The target is the iron donor protein CyaY from a Planctomycetota bacterium: MDDHAFGKLADAVMARLFAILQDEDPDELDCDLAMGVLTMEFADGKKCVLNRQAAAHQLWLAEGATAWHFALDDAGRFVDTKGRGELTAVLGDVLSRRLGRRIELRKA

The starting design is an 81-residue helical minibinder: SSEEFAELYEENLELVEEVKELMKEVGMSDEEIEVVYQNVINFLEMAVKIYDEDLAEAMFEQLESSQEFLEALKEKLKAAQ

Predicted complex (target, then binder):
Amino acid sequence: MDDHAFGKLADAVMARLFAILQDEDPDELDCDLAMGVLTMEFADGKKCVLNRQAAAHQLWLAEGATAWHFALDDAGRFVDTKGRGELTAVLGDVLSRRLGRRIELRKA
Amino acid sequence: SSEEFAELYEENLELVEEVKELMKEVGMSDEEIEVVYQNVINFLEMAVKIYDEDLAEAMFEQLESSQEFLEALKEKLKAAQ
Repeated sequence: MDDHAFGKLADAVMARLFAILQDEDPDELDCDLAMGVLTMEFADGKKCVLNRQAAAHQLWLAEGATAWHFALDDAGRFVDTKGRGELTAVLGDVLSRRLGRRIELRKA
Repeated sequence: SSEEFAELYEENLELVEEVKELMKEVGMSDEEIEVVYQNVINFLEMAVKIYDEDLAEAMFEQLESSQEFLEALKEKLKAAQ
């Protein structure tokens, strides 16, 4: 897969996550998506950030002191390179912890 | 520290400019080059904009990861000349 094709795939995934998260109360979770960066701000002003990395063919997540690098597997899912889970599961858990309620990011 | 963050930021800027020139030299299209270059620039702009003490460790790791990938890409492009 070339870098342009990866960028389009990554942008589509990030746009889908953004669309799901826009239903949340902005006082609890304020999201912005621009130029391959999804910024998620919580009520306490702390942030979680997902960005695409075209050179690495990965999506990178930062929350607190933790960084994840999600690479495509053979099934087309983004999976953490250190084996800590699939993107929608990991981000769903991060957001659920921060918001104090369950957040589901899988397709419904 | 903020000083270490600024050093990694500047190193990434230098690296992406070097990678851009190497991509031109190996004959990559403007579209291919733009995808990589703008992604790194947007990432670096985001890193500066959101940098704070709460995200410092995660963002430092991501800047190091970006530097490592750009160095590897630079070496691949040099080998392709």

The site centres on the target's sheet, including Lys47, Val49, Arg52, Trp60 and Ala62, with neighbouring loops and helices forming its edges. The binder meets it with helices 2 and 3 and the loop between them. All structures and binding outcomes here are computed, not measured. Each variant is made from the incumbent, the best design so far, and compared with it.

## Tyrosine at 55

What does Leu55Tyr do at the start of helix 3?

Prediction: The variant ranks lower. Leucine rests against target Lys47, Ala62 and Glu63. Tyrosine hydrogen-bonds to the Lys47 backbone but shifts toward target Lys46 and Gly64, suggesting that the ring fits leucine's spot poorly.

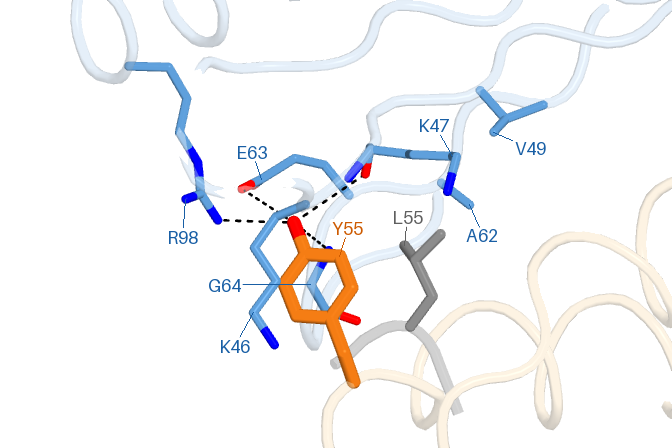
Leu55Tyr near target Lys47, Ala62 and Gly64, with the old side chain gray, the new one orange and target residues blue. Here and below, any dashes link polar atoms that lie close in one sampled model; the text counts only contacts that most of the models share.

## Tyrosine at 59

How does Met59Tyr, a turn further along, fare?

Prediction: It is a better predicted binder and becomes the incumbent. Methionine only grazes target Ala62, whereas tyrosine lies against it. A rigid ring may cover this small hydrophobic side chain more fully.

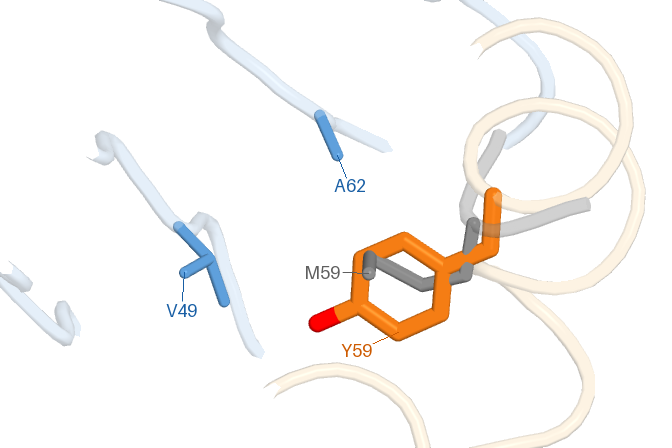
Met59Tyr with target Val49 and Ala62.

## Glutamine at 55

What happens with the polar substitution Leu55Gln?

Prediction: The calculation disfavors it. Glutamine hydrogen-bonds to the backbone of target Lys47 and Gly64 but gives up leucine's contact with Ala62 and Glu63. The new bonds apparently do not repay the lost packing.

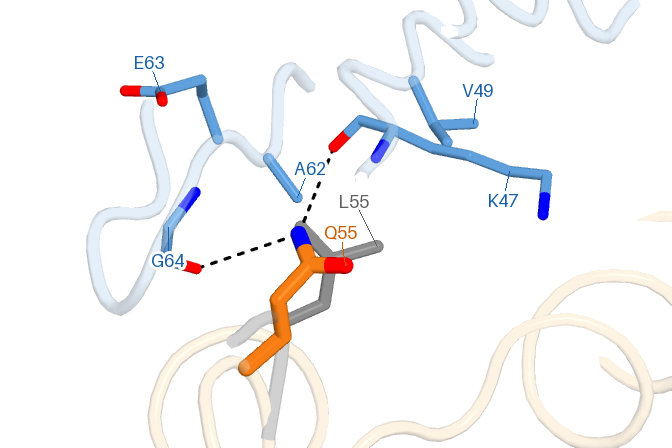
Leu55Gln among target Lys47, Ala62, Glu63 and Gly64.

## Phenylalanine at 59

What if Tyr59Phe removes the hydroxyl?

Prediction: The variant ranks about level, so tyrosine stays. Both rings sit against target Ala62, which points to the ring as the useful part.

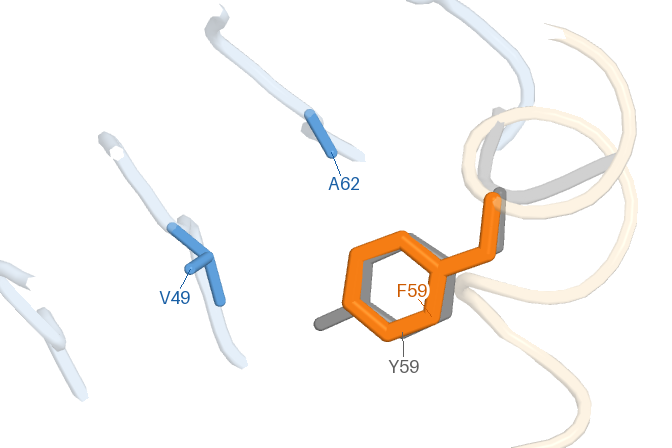
Tyr59Phe with target Val49 and Ala62.

## The loop and helix 3

How do Asp52Trp and Asp54Tyr in the loop combine with Leu55Gln and Phe69Ile?

Prediction: Together they score far below the incumbent. The loop loses its hydrogen bond to the backbone of target Lys47 and its contact with Lys46, and the binder's Gln55 only skims the surface. Ile69 keeps phenylalanine's contacts and adds target Trp60. Leu55Gln is unfavorable alone, but the larger drop cannot be assigned to any one substitution.

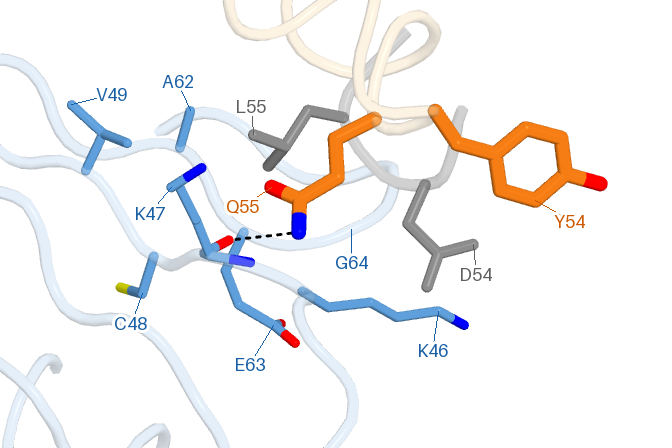
Leu55Gln and Asp54Tyr near target Lys46, Lys47 and Gly64.

## Tyrosine at 54

What does Asp54Tyr do by itself?

Prediction: The ranking is essentially unchanged, and aspartate stays. Tyrosine still touches target Lys46, reaches Gly64 and hydrogen-bonds to Glu63. These added contacts bring no evident benefit.

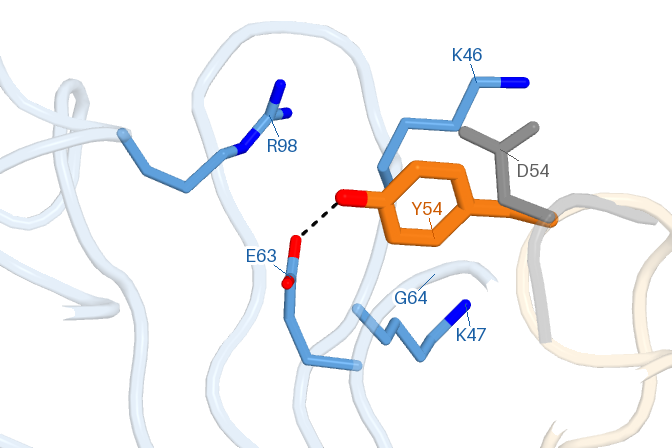
Asp54Tyr with target Lys46, Glu63 and Gly64.

## Both helices and the loop

What comes of Val35Phe and Asn39Asp in helix 2, with Asp52Gly and Glu61Asp?

Prediction: The set scores about the same and is not kept. The binder's Asp39 forms a salt bridge with target Arg52, while Phe35 only brushes target His4 and Ala54. Gly52 loses the hydrogen bond to the target Lys47 backbone, and the shorter Asp61 loses the salt bridge to target Lys82. Gains and losses may cancel.

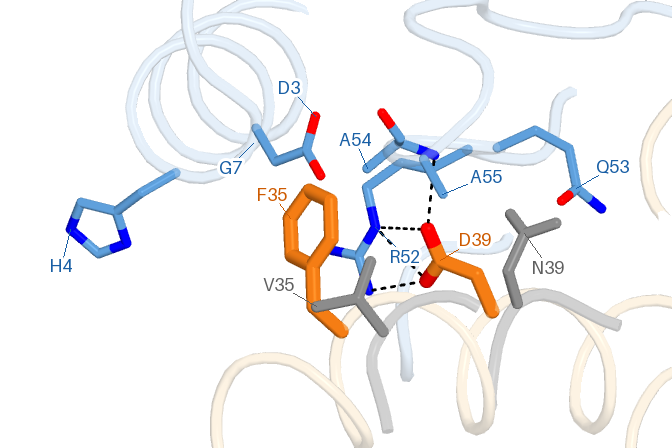
Asn39Asp and Val35Phe near target His4, Arg52 and Ala54.

## Tryptophan at 50

How does Ile50Trp fare at the end of helix 2?

Prediction: It ranks alongside the incumbent, so isoleucine remains. Tryptophan keeps the contact with target Lys47 and extends to Thr39, but covering more surface is not enough here.

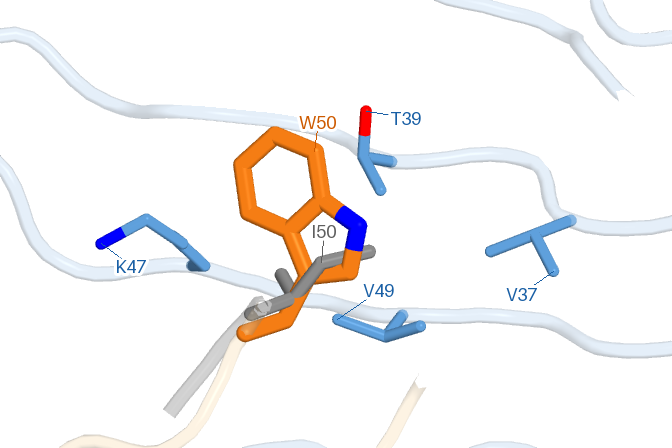
Ile50Trp with target Thr39 and Lys47.

## Threonine at 58

What does Ala58Thr do in helix 3?

Prediction: It is a far poorer predicted binder. Alanine nestles against target Ala62, Thr66 and Ala67. Threonine gains a hydrogen bond to the target Gly64 backbone but loses Thr66, and contacts shift as far away as helix 2. Its branched side chain may be too bulky for so close an approach.

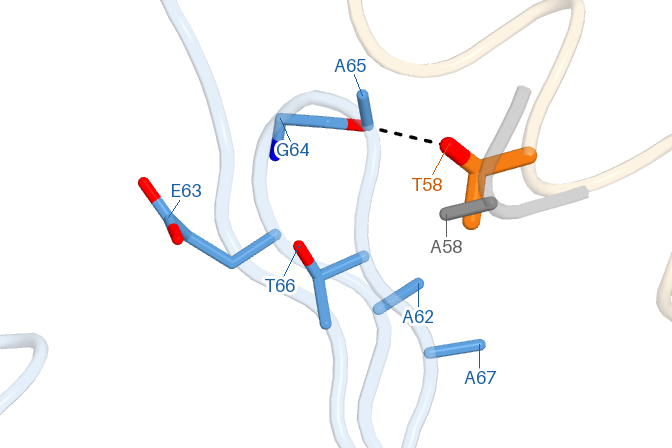
Ala58Thr beside target Ala62, Gly64, Thr66 and Ala67.

## Lysine at 55

What if Leu55Lys introduces a positive charge?

Prediction: The variant ranks far lower. The calculation finds no reliable placement for the binder, so there are no new contacts to interpret. Replacing leucine's hydrophobic contact with target Ala62 by a charge near target Lys47 is plausibly costly.

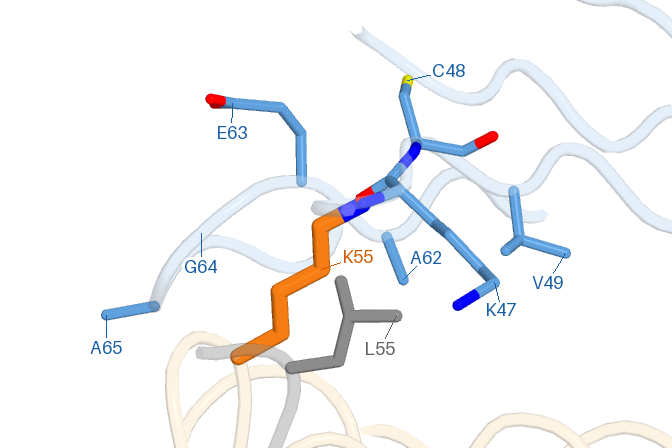
Leu55Lys, laid onto the earlier design's pose, near target Lys47, Ala62 and Glu63.

## Positions 32, 35, 39 and 69

How do Glu32Asp, Val35Phe and Asn39Asp in helix 2 fare with Phe69Thr in helix 3?

Prediction: The calculation favors the set, and it becomes the incumbent. Where valine touched only target Asp3, Phe35 also lies against Gly7, Arg52 and Ala54; glycine's lack of a side chain may leave room for the ring. Asp39 trades a hydrogen bond to target Gln53 for a salt bridge with Arg52 and keeps its bond to the Ala54 backbone. Thr69 preserves contact with target Ala55 and Ala56, and residue 32 stays clear of the target.

No single substitution can take the credit. Val35Phe and Asn39Asp also appeared in an earlier, neutral set, so their companions seem to matter.

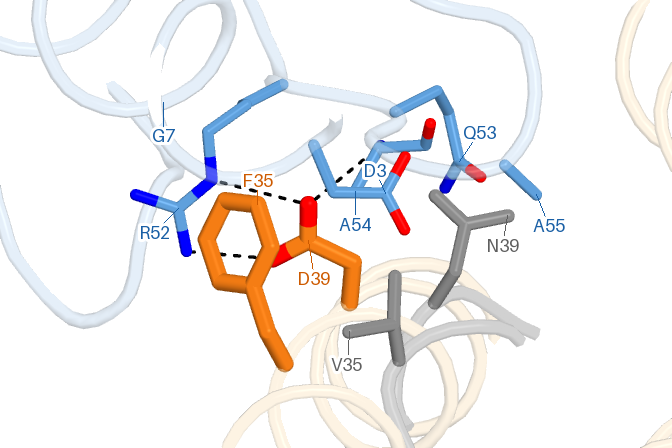
Asn39Asp and Val35Phe with target Asp3, Gly7, Arg52 and Ala54.

## Phenylalanine at 55

How does Leu55Phe do in this new background?

Prediction: It scores below the incumbent. The ring keeps leucine's contacts and adds target Val49, but the binder's Ala58 loses touch with target Ala62 and Ala67. The extra bulk may unseat this part of helix 3.

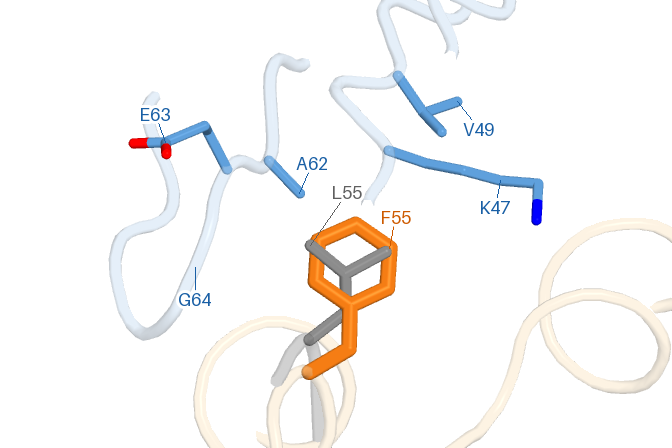
Leu55Phe with target Val49, Ala62, Glu63 and Gly64.

## Positions 38, 50, 58 and 65

What results from Gln38Arg, Ile50Phe, Ala58Ser and Ser65Asp?

Prediction: The ranking hardly moves, and none is kept. Arg38 grazes target Met35, Phe50 adds target Val49, and Asp65 keeps the hydrogen bond to target His69 while leaving Trp60. Ser58 bonds to the target Gly64 backbone as threonine did, yet retains alanine's contacts. That fits a size limit at 58, though the other substitutions could mask a cost.

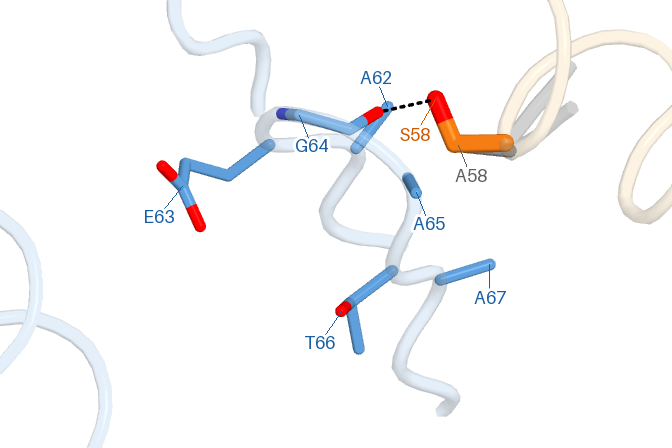
Ala58Ser beside target Ala62, Gly64, Thr66 and Ala67.

## Valine at 57

What does Glu57Val do early in helix 3?

Prediction: It scores on a par with the incumbent, and glutamate stays. Either side chain touches only target Ala65, so the charge seems to matter little.

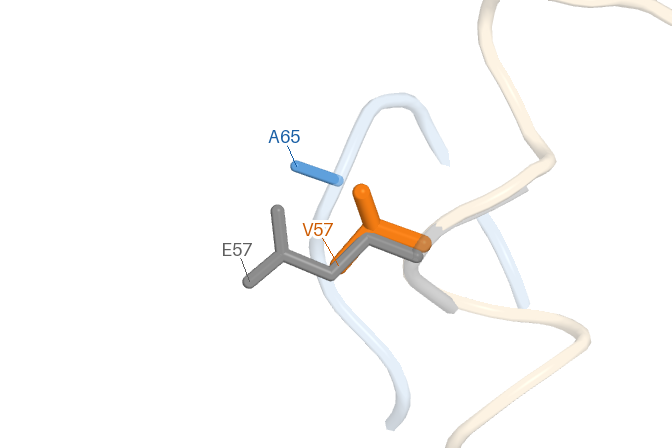
Glu57Val with target Ala65.

## Tyrosine at 50

How does Ile50Tyr compare?

Prediction: It ranks higher and becomes the incumbent. Tyrosine keeps isoleucine's contact with target Lys47 and adds Val49, which the binder's Met46 releases. A ring can lie along lysine's hydrocarbon stem, but tryptophan was neutral, as was the set in which phenylalanine touched the same residues. The contacts do not explain tyrosine's advantage.

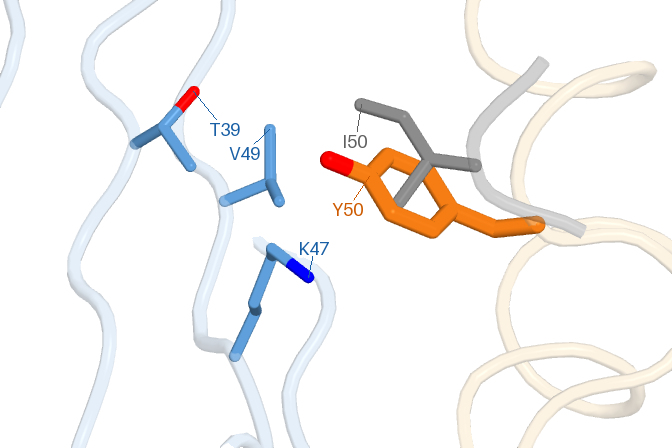
Ile50Tyr with target Thr39, Lys47 and Val49, the old binder laid onto the new pose.

## Positions 40, 43, 55 and 73

What do Val40Trp, Phe43Asn, Leu55Phe and Leu73Lys do together?

Prediction: The variant is a poorer predicted binder. Trp40 makes fuller contact than valine with target Gln53 and Ala55. Asn43 exchanges packing against target Trp60 for hydrogen bonds to Asn51, Gln53 and the Arg52 backbone, and Lys73 swaps target Ala55 for a salt bridge with Asp3. With Phe55, the binder's Ala58 again loses target Ala62. Leu55Phe was already disfavored alone, so the others' effects remain unresolved.

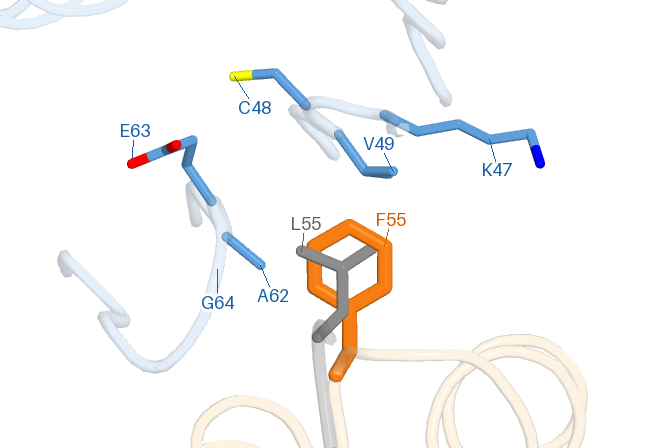
Leu55Phe among target Lys47, Val49, Ala62 and Glu63.

## Lysine at 45

What does the charge reversal Glu45Lys do in helix 2?

Prediction: It ranks about the same and is not kept. Neither side chain makes lasting contact with the target, which probably explains the indifference.

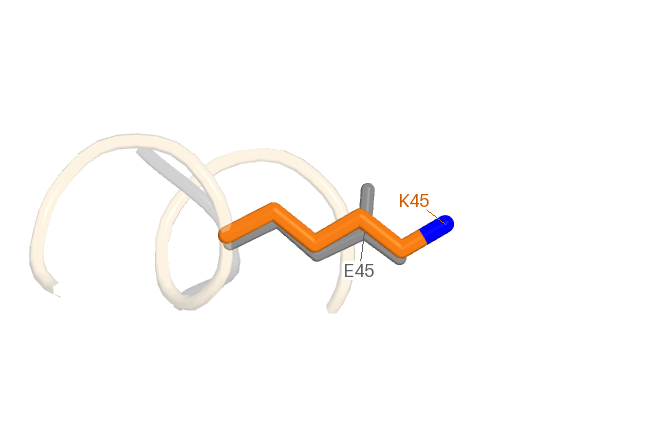
Glu45Lys, with no target residue close enough to be drawn.

## What the target wants

The best design carries Glu32Asp, Val35Phe, Asn39Asp, Ile50Tyr, Met59Tyr and Phe69Thr. It ranks far above the start, and its interface is predicted with confidence.

Its sequence is: SSEEFAELYEENLELVEEVKELMKEVGMSDEDIEFVYQDVINFLEMAVKYYDEDLAEAYFEQLESSQETLEALKEKLKAAQ

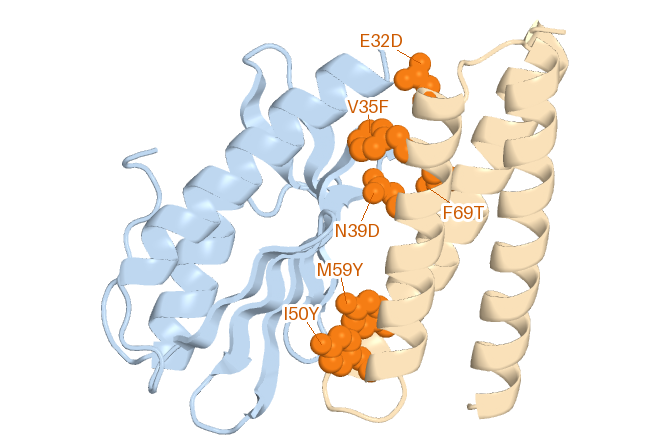
The final complex, with the target pale blue, the binder pale orange and side chains that differ from the start as orange spheres.

The predictions favor a close fit around target Ala62: leucine at binder position 55, a small residue such as alanine at 58, and tyrosine or phenylalanine at 59. They also favor tyrosine at 50, against target Lys47 and Val49. Phenylalanine at 35 and aspartate at 39, both meeting target Arg52, are supported only together with Asp32 and Thr69.

The modelled interface also retains the binder's Phe43 and Gln62 against target Trp60, Ser65 bonded to target His69, and Glu61 paired with target Lys82, though none was tested alone. Positions 45, 54 and 57 tolerate the substitutions tried.

The calculations argue against aromatic, polar or positively charged replacements for the binder's Leu55, and against threonine at 58. Around target Ala62, they favor keeping the snug packing over trading it for a new hydrogen bond.